# Reshaping a nanobody against a MerR-type protein

A tyrosine is the only aromatic residue at this site, which otherwise mixes aliphatic, polar and charged side chains, mostly on helices. The target is an HTH merR-type domain-containing protein from Actinomycetes, and the binder is a 114-residue nanobody.

Target sequence: MAENPANPENPADPENSAGPDIPQTSAANLDDEDFPAYTIGRAAELLGATPGFLRSLDEAQLITPQRSEGGHRRYSRYQLRLAARARELVDNGTSLEAACRIIILEDQLAEAQRINAELTASAEEG

Starting binder: QVQLQESGGGLVQAGGSLRLSCAASGSNVGYYSMGWYRQAPGKQREFVAISIAVGTKYAGSVKGRFTISRDNAKNTVYLQMNSLEPEDTAVYYCNVRFLGQEYWGQGTQVTVSA

Predicted complex (target, then binder):
Amino acid sequence: MAENPANPENPADPENSAGPDIPQTSAANLDDEDFPAYTIGRAAELLGATPGFLRSLDEAQLITPQRSEGGHRRYSRYQLRLAARARELVDNGTSLEAACRIIILEDQLAEAQRINAELTASAEEG
Amino acid sequence: QVQLQESGGGLVQAGGSLRLSCAASGSNVGYYSMGWYRQAPGKQREFVAISIAVGTKYAGSVKGRFTISRDNAKNTVYLQMNSLEPEDTAVYYCNVRFLGQEYWGQGTQVTVSA
């Protein structure tokens, strides 16, 4: 009972259709920045913010957390970094709506610049 | 957090057309940078096309033949591939980027016979 007879080298299977990998909730999940590890209360505590602030970011569509089976918001480390940035803007006098729009526009600009730089660099020297 | 499902690949003769689709599942909407990359056997994955908020960009090898479009209501991006050539044969991958996060689909095979 201690061992699983799973044989990754099963020649009867068409190797290209292995079953889905289900991430562990242990060390592998800690390495995944997108893993939704934090409840809204824990996330608010880490940010020094309120749960209401985090809900407002969801309403503004900057951060849309996954939901647990009970319907509770769960946040990833990546989402906490975005929330911290939004909080910084708000603390410096920017409205929440404007802060979210600024962050989104900055991302869109960075994407456009990245793609242009890649296309220009690869276009040629000829 | 975001899952991507590509479809529409297949076998087509040179000069033919295919339309790829990539549906994103998740709660985010129209802010995604959504695009397509491809990888031929033994080659590195290469950029094909991308739709960003302010427009579209294409690799030089596909410009004029491929058209990217999106339906934000369905969180779906499309790649219309016309005038296909054998060198377009590859696995085509959907790519989505938002706020420093990047997600990839599982890929769909496109094979163009001479």

All structures and binding outcomes here are computed, not measured. Numbering runs sequentially along each chain rather than by an antibody scheme. Each step makes replacements in the parent sequence, the best design so far.

## Step 1: Phe98→Leu/Leu99→Ala

Problem: Does this pair sacrifice predicted binding strength?

Solution: Yes, predicted strength falls, and the parent sequence stays. In CDR3, Phe98 rests on target Ile104, while binder Leu99 nestles among target Leu62, Leu82, Ile103 and Asp107, with a backbone hydrogen bond to the last. The variant has no reliable pose; smaller side chains may underfill this largely hydrophobic patch.

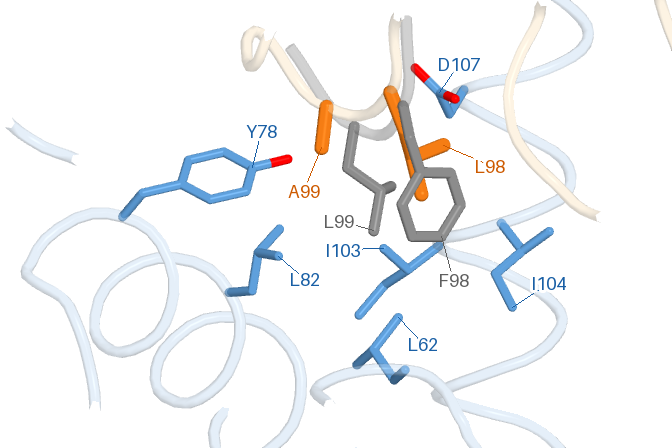
Leu99→Ala/Phe98→Leu overlaid on the parent pose near target Leu62, Leu82 and Ile104, with old side chains gray, new ones orange and target residues blue. These views use one predicted model apiece and draw its polar contacts as dashes; the text goes by what most predictions agree on, which may be fewer bonds.

## Step 2: Tyr58→Phe/Tyr103→Pro

Problem: In brief, what is the expected effect on binding?

Solution: Binding is expected to diminish greatly, so neither is kept. Binder Tyr58, in CDR2, only grazes target Leu119, and binder Tyr103, in CDR3, has no steady contact. Contacts do not explain the loss of a dependable pose, though proline might distort the loop's base.

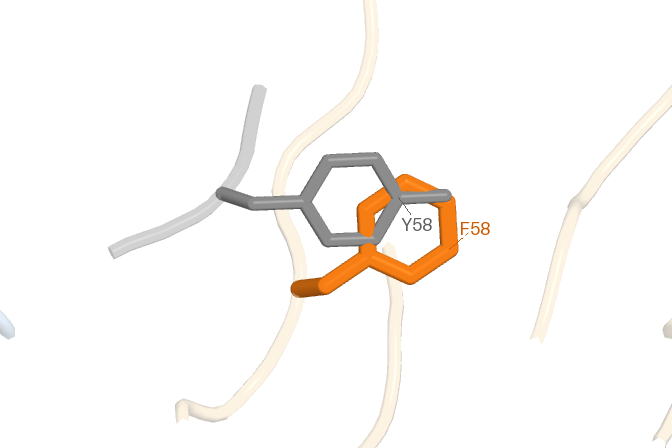
Tyr58→Phe, with no target residue close enough to draw.

## Step 3: Ser33→Asp/Leu99→His

Problem: In what direction, if any, would these replacements move modelled binding?

Solution: Sharply downward, and both are discarded. Ser33 in CDR1 lies against target Glu111, which might repel an aspartate. Histidine also brings polarity to the binder's hydrophobic contact at position 99. Without a trustworthy pose, both explanations remain inferences.

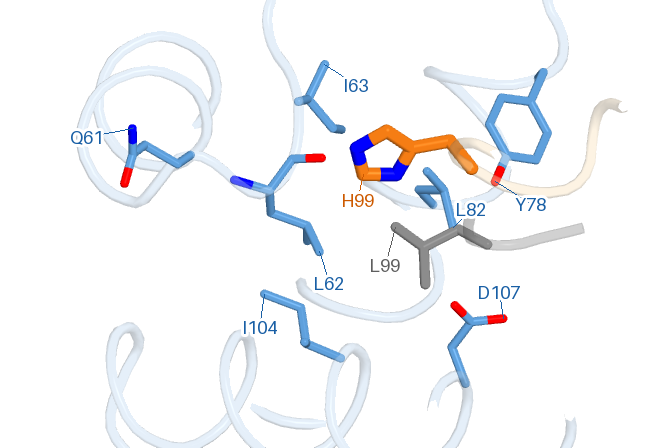
Leu99→His overlaid on the parent pose near target Leu62, Tyr78 and Leu82.

## Step 4: Ser27→Thr/Leu99→Phe

Problem: Is predicted binding worse or better with this pair?

Solution: Worse, so the parent sequence stands. Ser27 in CDR1 has no lasting target contact, and phenylalanine keeps binder position 99 hydrophobic while enlarging it. The variant cannot be placed confidently, and the contacts single out neither replacement.

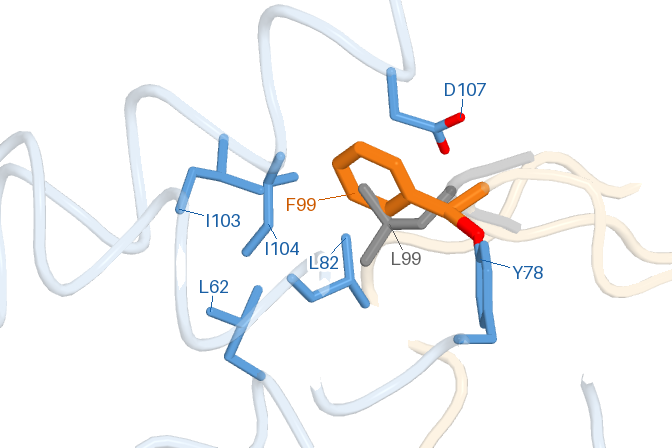
Leu99→Phe among target Leu62, Tyr78, Leu82 and Ile103.

## Step 5: Ala53→Glu/Phe98→Met

Problem: Does this combination favour or disfavour computed binding?

Solution: It disfavours computed binding and is dropped. Ala53 in CDR2 sits against target Gln108, where a longer, charged side chain may fit poorly. Methionine also removes the binder's ring beside target Ile104. No convincing pose emerges to distinguish these possibilities.

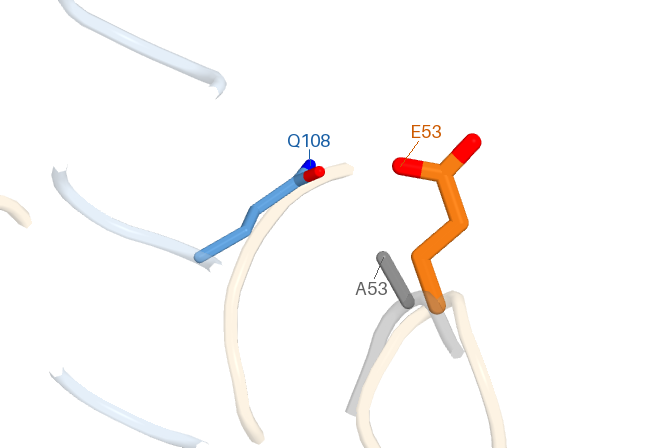
Ala53→Glu overlaid on the parent pose beside target Gln108.

## Step 6: Tyr31→Ile/Phe98→Met/Gly100→Ile

Problem: Should this trio go forward into affinity maturation?

Solution: No; it seems to undermine predicted binding severely. Binder Tyr31, in CDR1, and Phe98 both lean on target Ile104, while binder Gly100 brushes target Tyr78 and Asp107. Losing both rings or stiffening CDR3 could matter, but the variant's placement is uncertain.

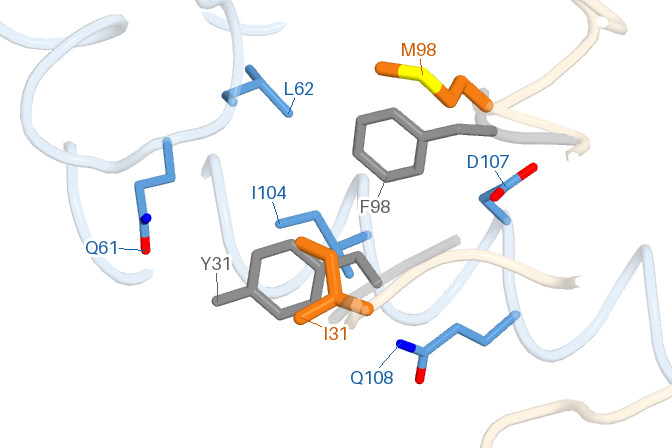
Tyr31→Ile/Phe98→Met overlaid on the parent pose near target Leu62, Ile104 and Gln108.

## Step 7: Tyr31→Asn/Ser33→Thr/Leu99→Phe

Problem: Do these replacements sacrifice predicted binding strength?

Solution: No, predicted strength improves, and this becomes the parent sequence. Binder Asn31 still touches target Ile104, adding a hydrogen bond to target Arg101 and a backbone hydrogen bond to target Gln108. Binder Thr33 stays against target Glu111. Binder Phe99 retains leucine's contacts and also reaches target Tyr78 and Ile104.

The pose shifts. Framework Phe47 gains target Ile115, and binder Phe98 gains target Leu62. Binder Ala53 trades packing against target Gln108 for a backbone hydrogen bond, while binder Ile52 leaves target Ala112. Phe99 also appeared in the unfavourable step 4, so any benefit from the ring may depend on the accompanying replacements.

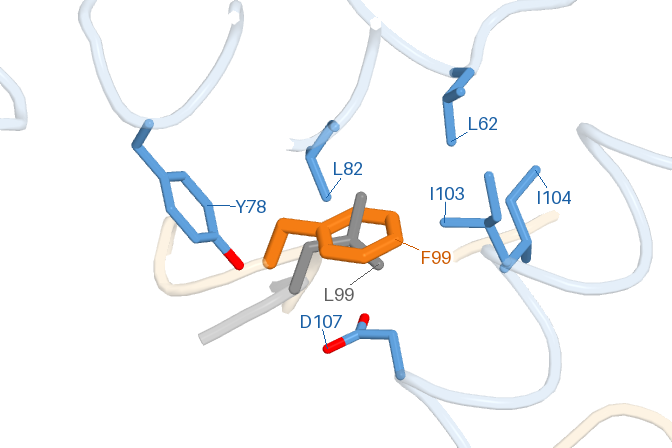
Leu99→Phe among target Leu62, Tyr78, Leu82, Ile103, Ile104 and Asp107.

## Step 8: Ile52→Met/Arg97→His

Problem: What effect on binding is expected from this pair?

Solution: Essentially none is expected, and the parent sequence stays. In CDR2, Met52 keeps isoleucine's contact with target Gln108 and adds target Ala112. In CDR3, His97 still meets target Glu111 but loses arginine's salt bridge. Either the changes offset each other or neither matters much.

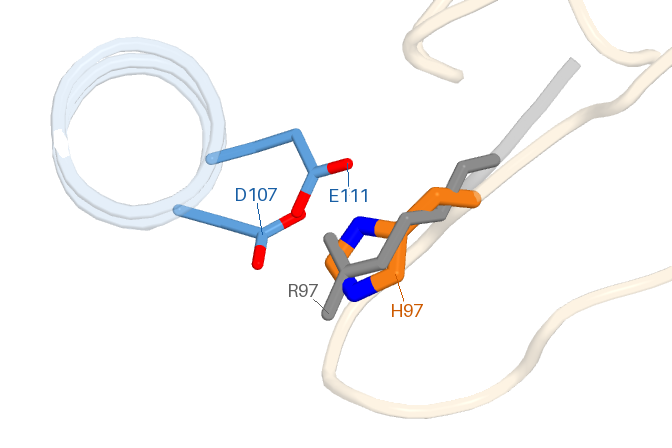
Arg97→His beside target Asp107 and Glu111.

## Step 9: Tyr32→Ser/Phe99→Met

Problem: Which way, if any, would this pair move modelled binding?

Solution: Downward, so it is set aside. In CDR1, Ser32 loses tyrosine's faint touch on target Gln108. Binder Met99 keeps the ring's contacts except for target Tyr78. Aromatic packing there may be valuable, although binder Tyr32 could also be supporting its own loop.

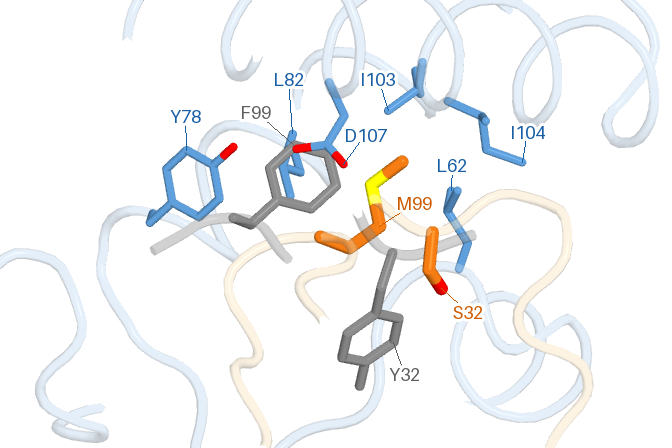
Phe99→Met/Tyr32→Ser with target Leu62, Tyr78, Leu82 and Ile104.

## Step 10: Ile52→Leu/Gln101→Arg

Problem: Is predicted binding worse or better with these replacements?

Solution: Better, and both join the parent sequence. In CDR3, Gln101 has no steady partner, whereas arginine forms salt bridges with target loop residues Glu33 and Asp34 and lies against target Asp34 and Tyr78. Binder position 52 moves its contact from target Gln108 to Ala112. Elsewhere, binder Arg97 gains target Arg114, and binder Phe99 loses target Ile104. Engaging the acidic loop plausibly helps, but its share is not isolated.

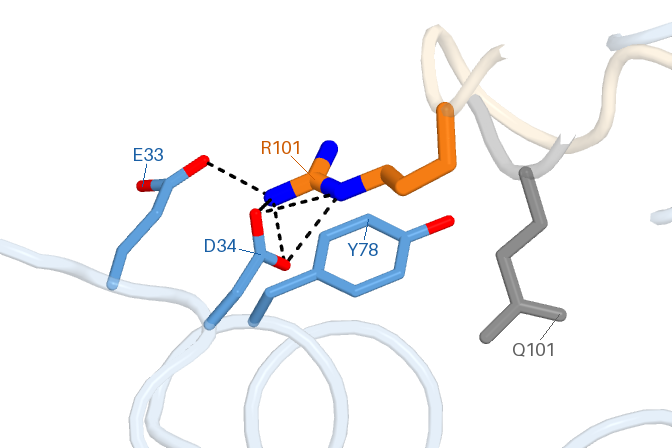
Gln101→Arg beside target Glu33, Asp34 and Tyr78.

## Step 11: Gly100→Leu/Arg101→Tyr

Problem: Does this pair favour or disfavour computed binding?

Solution: It favours computed binding and is carried forward. Where binder Gly100 merely skims target Asp107, leucine rests against target Glu33 and Tyr78. Binder Tyr101 gives up the salt bridges but stays against target Asp34, hydrogen-bonding to it and to target Gln79. Together, added packing and neutral hydrogen bonds may outweigh the charge pairing.

Binder Thr33 gains target Gln108, binder Phe99 regains target Ile104, and binder Ile50 switches from target Ile115 to Glu111. Binder Asn28 and Arg97 lose their packing with target Gln61 and Arg114, respectively.

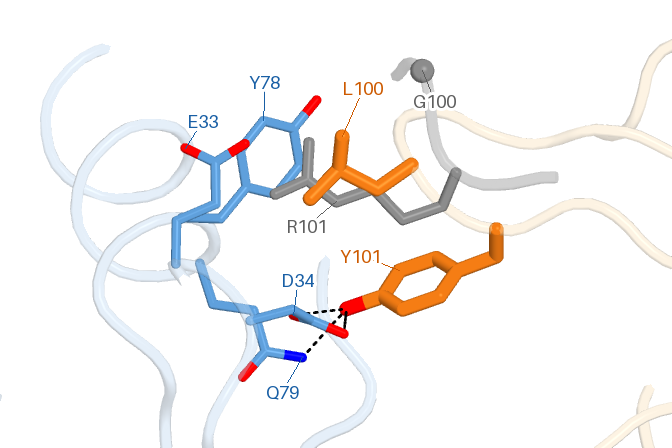
Arg101→Tyr/Gly100→Leu beside target Glu33, Asp34, Tyr78 and Gln79.

## Step 12: Phe98→Val/Phe99→Tyr

Problem: Should this pair enter affinity maturation?

Solution: No; predicted binding seems greatly undermined. Binder Phe98 covers target Leu62 and Ile104, which valine may be too short to span. Tyrosine adds a hydroxyl where binder Phe99 meets mostly hydrophobic residues, and burying it could be costly. No reliable pose is available to check either idea.

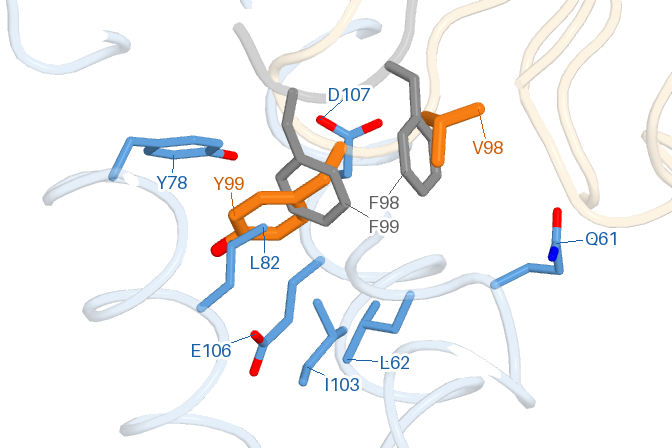
Phe99→Tyr/Phe98→Val near target Leu62, Tyr78, Leu82 and Ile103.

## Step 13: Phe98→Pro/Tyr101→Arg

Problem: Does this combination sacrifice predicted binding strength?

Solution: Yes, heavily, and the parent sequence stays. The binder loses its ring against target Leu62 and Ile104 and the tyrosine bonded to target Asp34 and Gln79, and its placement becomes uncertain. Since binder Arg101 was accommodated in step 10, backbone restriction by proline is the likelier cause.

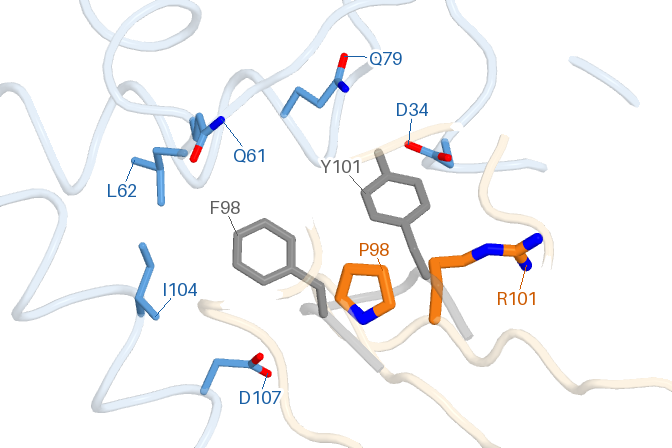
Tyr101→Arg/Phe98→Pro overlaid on the parent pose near target Asp34, Leu62, Gln79 and Ile104.

## Step 14: Lys57→Trp/Phe98→Pro/Tyr101→Arg

Problem: Briefly, how is this trio expected to affect binding?

Solution: It is expected to diminish binding greatly and is dropped. Beyond the previous step's CDR3 changes, it removes the CDR2 lysine that hydrogen-bonds to target Asn116. Tryptophan brings no evident rescue, and again no dependable pose results.

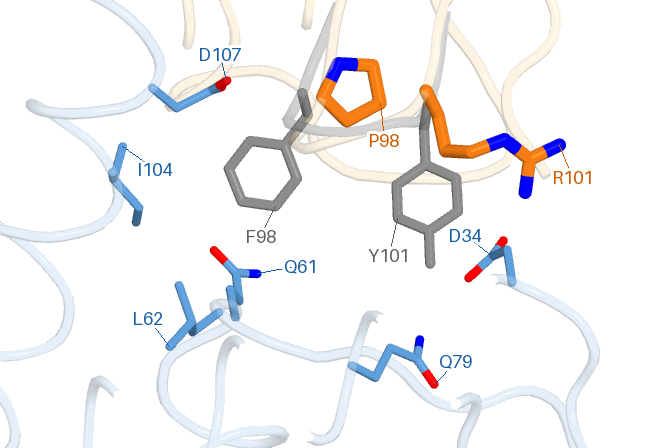
Tyr101→Arg/Phe98→Pro from this trio, overlaid on the parent pose near target Asp34, Leu62, Gln79 and Ile104.

## Step 15: Lys57→Trp/Phe98→Pro/Leu100→Gly

Problem: In what direction, if any, would this trio move modelled binding?

Solution: Far downward, so none is kept. In a shifted pose, binder Trp57 lies on target Ile115 and Leu119 instead of bonding to Asn116. Binder Pro98 abandons target Leu62 and Ile104, only grazing Tyr78 and Asp107. Binder Gly100 loses target Glu33 and Tyr78 and just brushes Asp107. Other contacts rearrange, with binder Phe47 leaving target Ile115 as binder Ile50 returns to it. The new packing apparently cannot make up for what CDR3 loses.

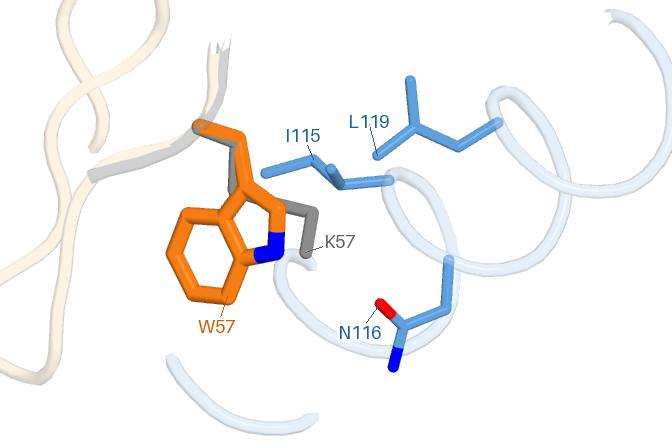
Lys57→Trp near target Ile115, Asn116 and Leu119, with the parent binder overlaid on the new pose.

## Step 16: Phe99→Leu/Tyr101→Arg

Problem: Is predicted binding worse or better with this combination?

Solution: Much worse, and the parent sequence stands. The binder loses the ring reaching target Tyr78 from position 99 and the tyrosine bonded to target Asp34 and Gln79, leaving no trustworthy pose. Both incoming residues served in earlier parents, which suggests that their fit depends on their neighbours.

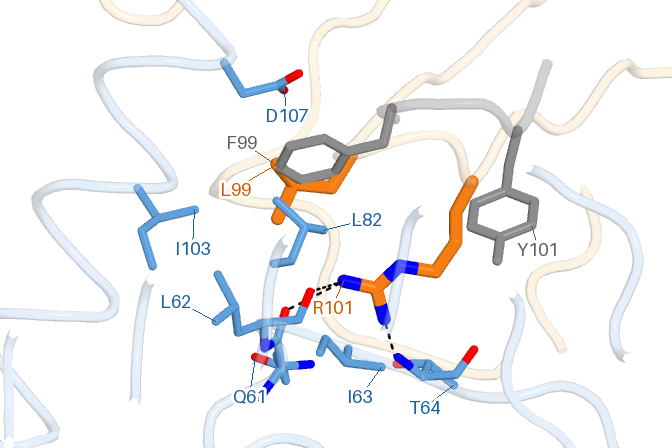
Phe99→Leu/Tyr101→Arg near target Leu62, Leu82, Ile103 and Asp107.

## Step 17: Ala53→Leu/Lys57→His

Problem: Do these replacements favour or disfavour computed binding?

Solution: Neither appreciably, so the parent sequence stays. Binder Leu53 keeps the backbone hydrogen bond to target Gln108 and adds packing with target Ile104, Leu105 and Gln108. Binder His57 loses the bond to target Asn116. Elsewhere, binder Thr33 hydrogen-bonds to target Glu111, and binder Ile50 regains target Ile115. Gains and losses may cancel.

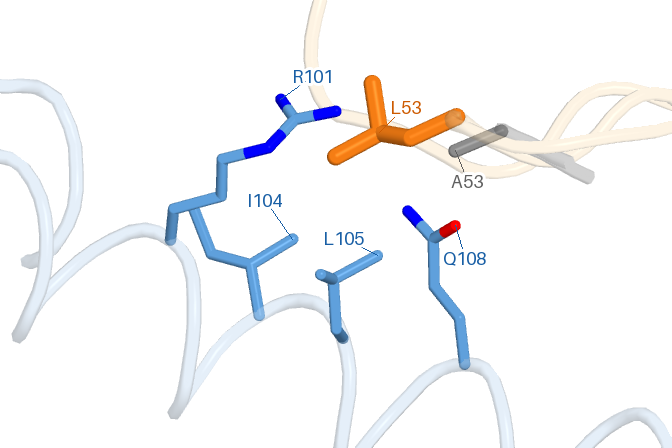
Ala53→Leu beside target Arg101, Ile104, Leu105 and Gln108.

## What the target wants

The best design comes from step 11 and carries Tyr31→Asn/Ser33→Thr/Ile52→Leu/Leu99→Phe/Gly100→Leu/Gln101→Tyr. Its predicted binding is far better than the starting binder's, with moderate confidence in the interface.

Final binder: QVQLQESGGGLVQAGGSLRLSCAASGSNVGNYTMGWYRQAPGKQREFVAISLAVGTKYAGSVKGRFTISRDNAKNTVYLQMNSLEPEDTAVYYCNVRFFLYEYWGQGTQVTVSA

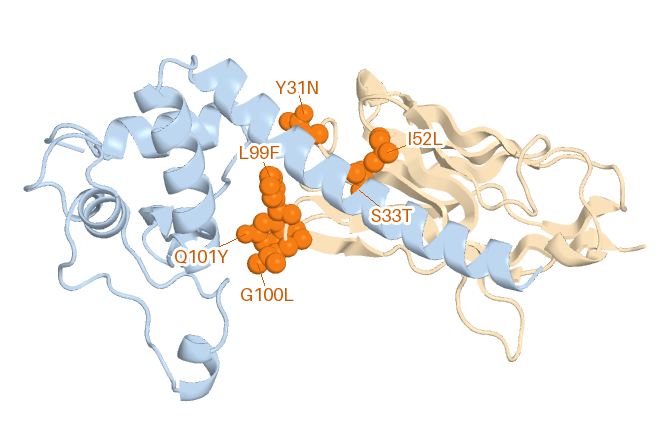
The final complex, with the target pale blue, the binder pale orange and side chains that differ from the start as orange spheres.

The predictions favour an interface carried by CDR3. Binder Phe98 and Phe99 together cover target Leu62, Tyr78, Leu82, Ile103 and Ile104, with a backbone hydrogen bond to Asp107. Beside them, the preferred pairing is an aliphatic Leu100 against target Glu33 and Tyr78 and a hydrogen-bonding Tyr101 facing target Asp34 and Gln79.

Along the helix bearing target Gln108 and Glu111, the predictions favour compact polar residues at binder positions 31 and 33, supported by hydrophobic ones at 47, 50 and 52. Binder positions 52, 53, 57 and 97 tolerate some paired replacements.

The predictions argue against replacing binder Phe98, since every variant doing so fares worse. They also disfavour combinations with small or polar residues at binder position 99, acids at 33 or 53, or proline at 98 or 103. Because every step changes several residues, these preferences are safest read as applying to combinations.